# Side-chain swaps in a minibinder against CheB

The target is the chemotaxis protein CheB from Polynucleobacter sphagniphilus.

Target sequence: MPLLVGLKLWRHYFLNLNADFSIPIICVQHISNGFLVRMLDWLQSMTNLKVEIAQEKGVPMAGHLYFPPEGKHLEIGVDGGFRISSPSPGEIYCPNIDKLFASVAESCPSSSVGVILSGMGRDGAIGLKKIFDSGGDTIAQDETSSIIFGMPAAAIELGGVCHVMSVVQIADYLNGLQPYSRAKYNTNSLQPY

Starting binder sequence: MSDAELLRLLKPFVRRSEERGVQVLDVLFVGEDRFLIIYERAGEVRVAEFTPESFEEAVRRLQ

Predicted starting complex, target first:
Amino acid sequence: MPLLVGLKLWRHYFLNLNADFSIPIICVQHISNGFLVRMLDWLQSMTNLKVEIAQEKGVPMAGHLYFPPEGKHLEIGVDGGFRISSPSPGEIYCPNIDKLFASVAESCPSSSVGVILSGMGRDGAIGLKKIFDSGGDTIAQDETSSIIFGMPAAAIELGGVCHVMSVVQIADYLNGLQPYSRAKYNTNSLQPY
Amino acid sequence: MSDAELLRLLKPFVRRSEERGVQVLDVLFVGEDRFLIIYERAGEVRVAEFTPESFEEAVRRLQ
């Protein structure tokens, strides 16, 4: 089953996903305490994906968009289920993007698409390379569309990036991916099939 | 304000902020016309919240 990881909140990106987009998405976003629920409530208004906070015994499901609980790391276990953990003392970033990407590289490498977007620092670059080395697809946001060309630049420098794309191009690319399971959608129907 | 116009303001704002000792870490949307700028100044991480209008005014004052 295809799995998208590392996507950040960019409103144009979610507005450009097809209405029937169903590939499960796991997103890690560095965000200050107290803002997660507000951000997710707004994001839910912009997408047909079910936006939710991942739970320890959960499994990524088609049509869902998952975030780690506030103050916790989120990983994918080898059984394909969510693993949620507390940060160790001294960790600077939680949730940590490298932890998620490394876990995806180990559990479902060749069926993964890793995406690293605008933001300061280098978190995610090493993990994205692990996805690349394990046969997964990898995308970094280009400099022109990046507000802060930090993490994407680090990923490109490390050599673990298959594609360098604008935010709009990333959305188009993801819309073109084959879903693991697919239902035909009639655009004139009042009800989905 | 279009997202393209906002991006055109945000990129120079990030550069000018760095020249003044403020490192922008990220920009996050939390509403239709609301976004956060997450930044570091003097070793402390802080959050500023903007509308497009209040951001445009802040950009003018920075000039």

All structures and binding outcomes here are predictions from computer models, not measurements.

## Trial 1: V to I at position 30

The predicted consequence of V to I at position 30 is essentially unchanged binding. In the binder's first strand, V30 rests against target R38, whereas the longer I30 meets target F35. One packing partner seems to replace another at little gain, and the working design keeps V30.

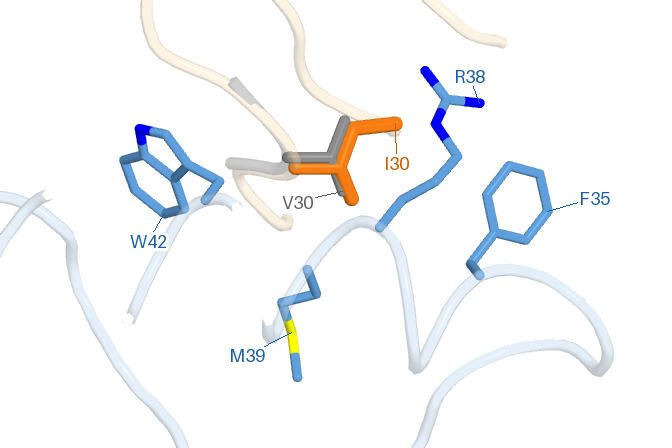
V to I at binder position 30, with the old side chain gray, the new one orange, and target F35, R38, M39 and W42 blue. Only one of the repeated predictions is pictured each time, with dashes for its possible hydrogen bonds; the text counts only contacts that most of the models share.

## Trial 2: M to Q at position 1, G to I at position 31

With these swaps, the modelled complex weakens. Binder M1 grazes target R11, while Q1 finds no lasting partner. In the first strand, G31 only brushes target W42, and its bulky replacement reaches target M46.

The neighbors rearrange: binder V30 and L36 gain target W42, but binder F29 loses it, and binder L28 loses target I31. Added bulk may disturb the strand's fit, though the swaps cannot be judged separately. Neither is kept.

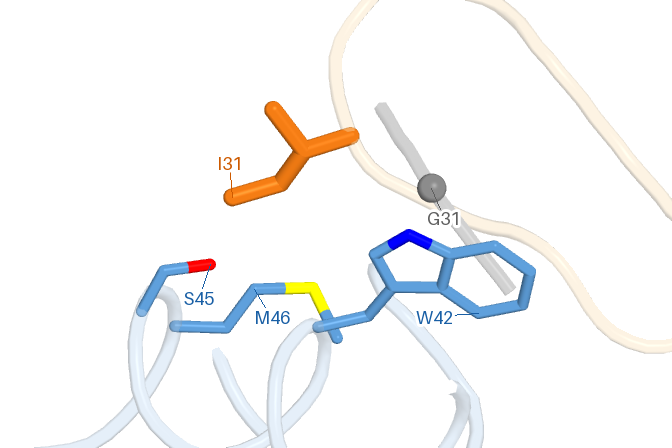
G to I at binder position 31, with target W42, S45 and M46.

## Trial 3: K to L at position 11, E to R at position 32

This binder is predicted to underperform the working design. K11, in its first helix, hydrogen-bonds to the backbone of target E143 and T144. Leucine cannot do so and lies against target I147, while binder L10 and V14 lose target I147 and I148, respectively. Loop position 32 retains its backbone hydrogen bond to target R11, but now brings a positive charge near that arginine. Either change could be costly, and both are dropped.

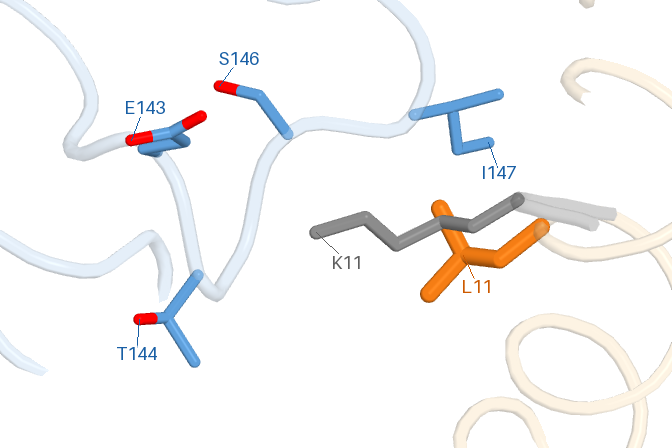
K to L at binder position 11, with target E143, T144, S146 and I147.

## Trial 4: I to Q at position 38

The computed effect of this swap is favorable for binding. I38, in the binder's second strand, hardly reaches target H30. Q38 hydrogen-bonds to the backbone of target H30 and S32 and to the S32 side chain, and packs against target I31. Binder L7 also gains target S145.

Glutamine's amide both donates and accepts hydrogen bonds, which probably suits this exposed backbone better than a hydrocarbon does. Q38 enters the working design.

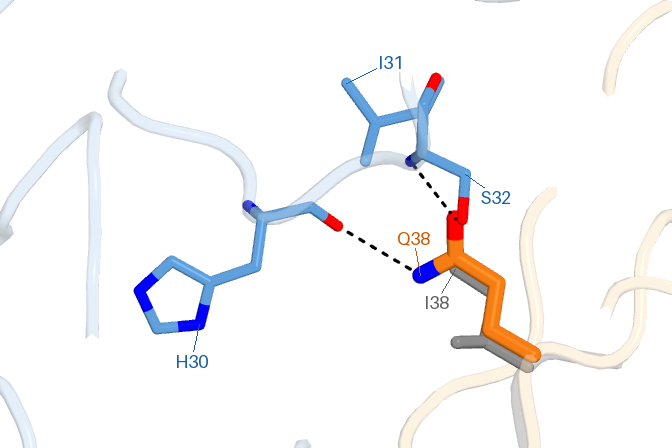
I to Q at binder position 38, with target H30, I31 and S32.

## Trial 5: F to D at position 29

The expected consequence is weaker binding. F29, in the binder's first strand, lies against target R11 and W42. D29 touches both, adds target W10 and forms a salt bridge with R11, while binder V27 gains a backbone hydrogen bond to target K8.

More contacts need not mean a better interface. An aromatic ring probably suits these tryptophan surroundings better than a carboxylate, which is costly to strip of water. F29 stays.

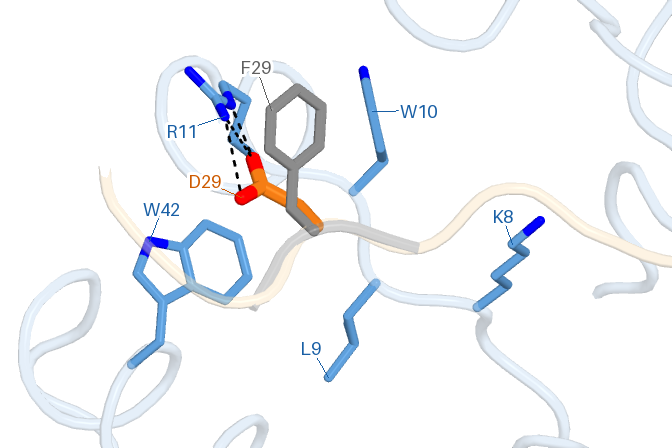
F to D at binder position 29, with target W10, R11 and W42.

## Trial 6: L to V at position 28, E to D at position 32

Owing to this pair, the complex is predicted to strengthen. Binder V28 preserves leucine's contacts with target Q29 and I31 and adds target M39. Binder D32 keeps the backbone hydrogen bond to target R11 and adds a hydrogen bond to target W42.

Valine favors strands, and the shorter acid may be better placed for the tryptophan's ring NH. Both swaps are carried forward, with their separate contributions unknown.

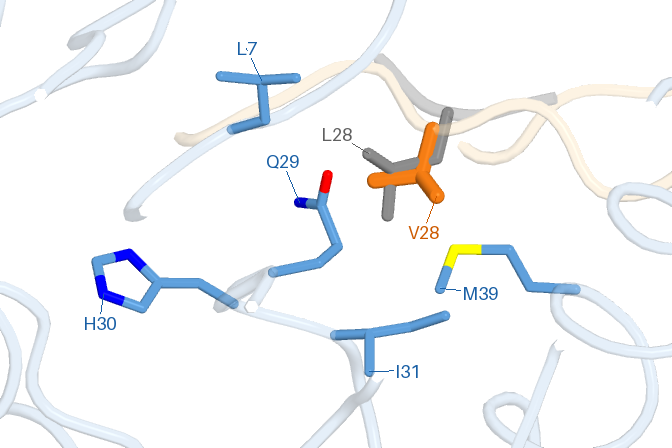
L to V at binder position 28, with target Q29, I31 and M39.

## Trial 7: V to I at position 30, P to I at position 52

In the model, this binder outperforms the working design. Its residue 30 trades target R38 for F35 while holding M39. Binder L36 gains target I31, and binder V28 loses target M39. In the second helix, P52 has no stable target contact, and I52 only skims target R11.

Isoleucine at position 30 alone made little difference in trial 1, so the gain may come from position 52, the combination, or the swaps adopted since. Both are kept.

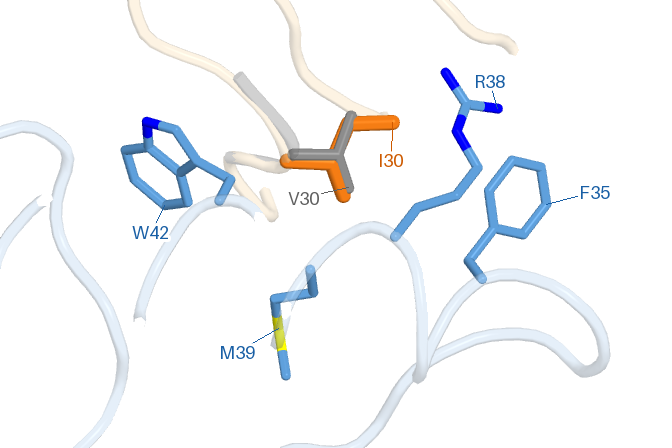
V to I at binder position 30, with target F35, R38, M39 and W42.

## Trial 8: P to L at position 12

The predicted effect on binding is favorable. Neither residue makes lasting contact with the target from this position in the first helix. Binder L10 gains target W10, while hydrogen bonds disappear from binder M1, D3 and K11 to target R11, W10 and E143, respectively.

The contacts do not readily explain the gain. Proline interrupts a helix's backbone hydrogen bonding, so leucine may give a more regular helix. L12 joins the working design.

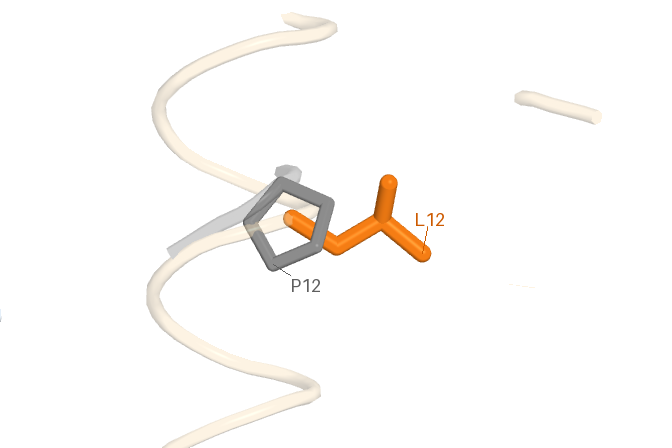
P to L at binder position 12, with no target residue near enough to show.

## Trial 9: L to I at position 7, D to E at position 32

The modelled consequence is weakened binding. Binder L7 sits against target S145 and I147, whereas I7 leaves them for target W10. Binder E32 retains the backbone bond to target R11 but loses the hydrogen bond to W42.

Binder K11 picks up target E143 and I147, apparently without compensating. Branching and length seem to matter even in conservative swaps, though either swap could be responsible. Both are discarded.

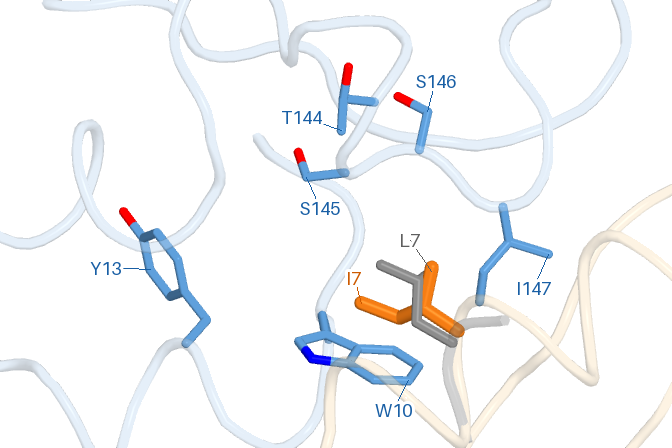
L to I at binder position 7, with target W10, S145 and I147.

## Trial 10: A to D at position 42

After this swap, the complex is expected to hold about as before. Neither residue in this binder loop engages the target steadily, so the new charge probably faces water. The working design keeps A42.

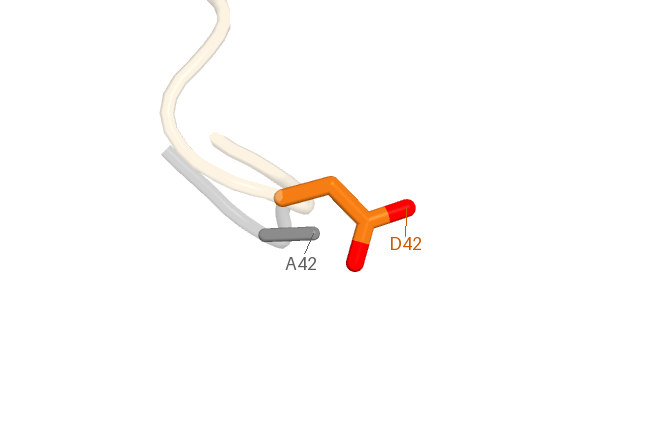
A to D at binder position 42, with no target residue in drawing range.

## Trial 11: E to D at position 18, V to A at position 47

This binder is predicted to perform much like the working design. Shortening E18 in the first helix removes a faint contact with target M120. Shortening V47 in the third strand leaves little contact with target S32, while binder K11 regains its bond to the backbone of target E143. The lost contacts appear to contribute little, and neither swap is adopted.

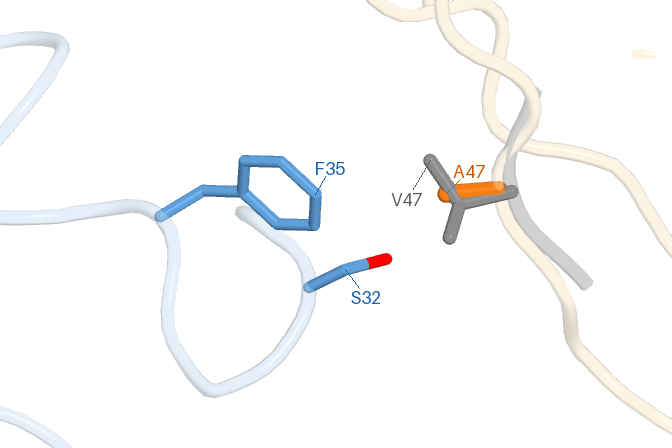
V to A at binder position 47, with target S32 and F35.

## Trial 12: A to E at position 58

The computed effect is roughly neutral for binding. Position 58, in the binder's second helix, has no persistent target partner with either side chain, which likely explains the tolerance. A58 remains.

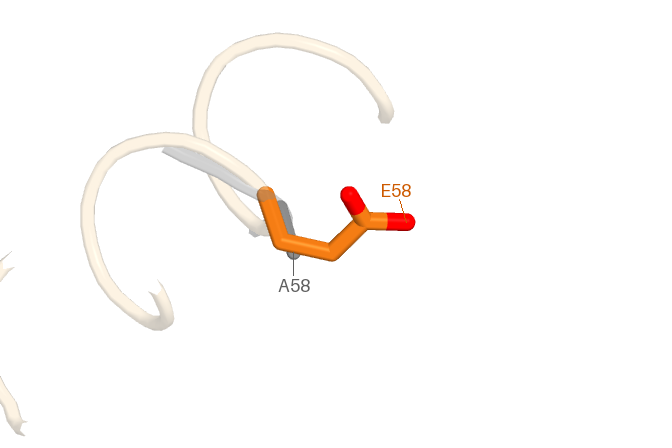
A to E at binder position 58, with no target residue close enough to draw.

## Trial 13: V to T at position 47, A to E at position 58

The predicted consequence is preserved binding. Binder T47, similar to valine in shape, still packs against target S32 and now hydrogen-bonds to it. Binder E58 again finds no steady partner. The new bond may merely replace one to water, and the working design is unchanged.

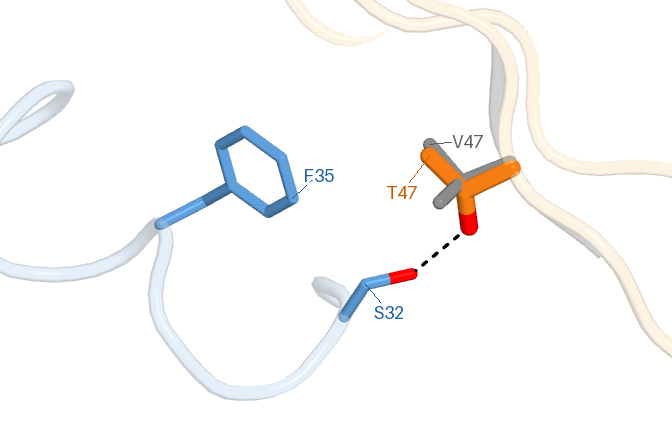
V to T at binder position 47, with target S32 and F35.

## Trial 14: V to E at position 45, V to T at position 47

With this pair, the modelled complex is about as strong as before. In the binder's third strand, position 45 lacks stable target contacts either way, and T47 repeats its hydrogen bond to target S32. Binder K11 bonds to the backbone of target E143. These extra bonds again bring no evident benefit, and neither swap is kept.

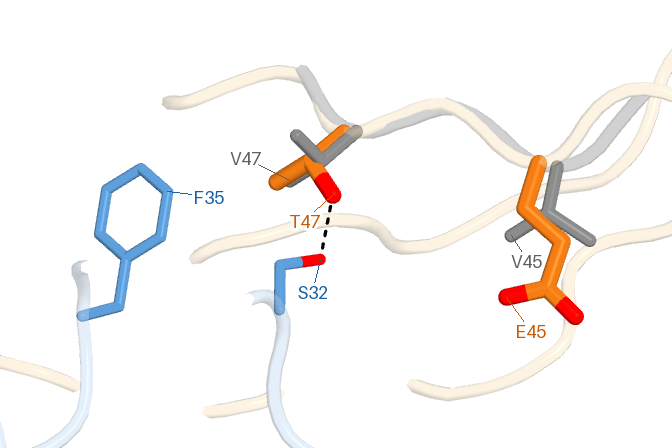
V to E at binder position 45 and V to T at position 47, with target S32 and F35.

## Trial 15: L to N at position 10, E to K at position 49

This binder is expected to fall short of the working design. Its L10 packs against target W10 and I147, while the smaller, polar N10 retains only I147. In the third strand, E49 forms a salt bridge with target R38, whereas K49 leans on target F35 and puts like charges together near R38. Binder V47 also loses target S32.

Reduced hydrophobic packing and charge repulsion are both plausible costs, despite new contacts from binder K11 and I30. Both swaps are dropped.

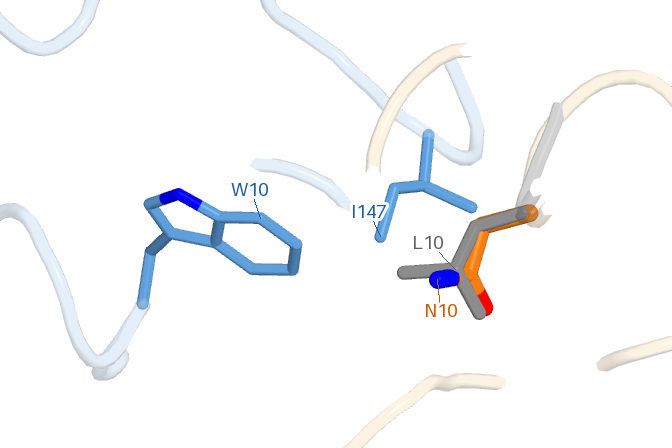
L to N at binder position 10, with target W10 and I147.

## Trial 16: M to Y at position 1, L to S at position 25

The predicted effect is unfavorable for binding. Binder Y1 lacks methionine's glancing contact with target R11. In the first strand, S25 preserves both the packing and the backbone-to-backbone hydrogen bond with target M120, and binder K11 regains target E143.

The contacts leave the loss unexplained. Serine may cover the methionine less well than leucine does, but position 1 could also contribute. Neither swap is retained.

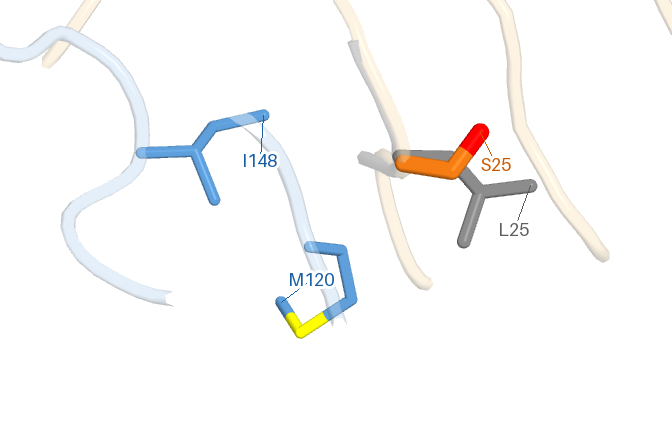
L to S at binder position 25, with target M120 and I148.

## What the target wants

The best design comes from trial 8 and is predicted to bind far better than the start, with a confidently modelled interface. It carries L12, V28, I30, D32, Q38 and I52.

Final binder sequence: MSDAELLRLLKLFVRRSEERGVQVLDVVFIGDDRFLIQYERAGEVRVAEFTIESFEEAVRRLQ

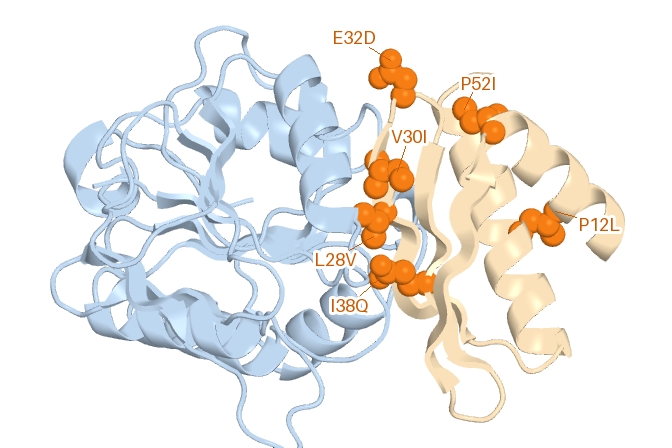
The final complex, with the target pale blue, the binder pale orange, and side chains that differ from the start as orange spheres.

The predictions favor a largely hydrophobic first helix and first strand. Binder L7, L10, V14, V24 and V27 cover target I147 and I148, and binder L25 pairs with target M120. Binder V28, I30 and L36 meet the patch formed by target I31, F35 and M39. Binder position 29 prefers its aromatic ring to an acid beside target W10, R11 and W42.

Among polar contacts, the clearest support is for binder Q38 against target H30 and S32. The favored design also has binder D32 at target W42 and binder K11 at the backbone of target T144. Binder acids D3, D26 and E49 face target R11, K8 and R38, respectively. Binder positions 42, 45, 47 and 58 tolerate the swaps tried.

The predictions argue against proline at binder position 12 and aspartate at 29. More tentatively, since these come from paired swaps, they discourage bulk at 31, small polar residues at 10 or 25, replacement of L7 or K11, and positive charges at 32 or 49 near the target's arginines.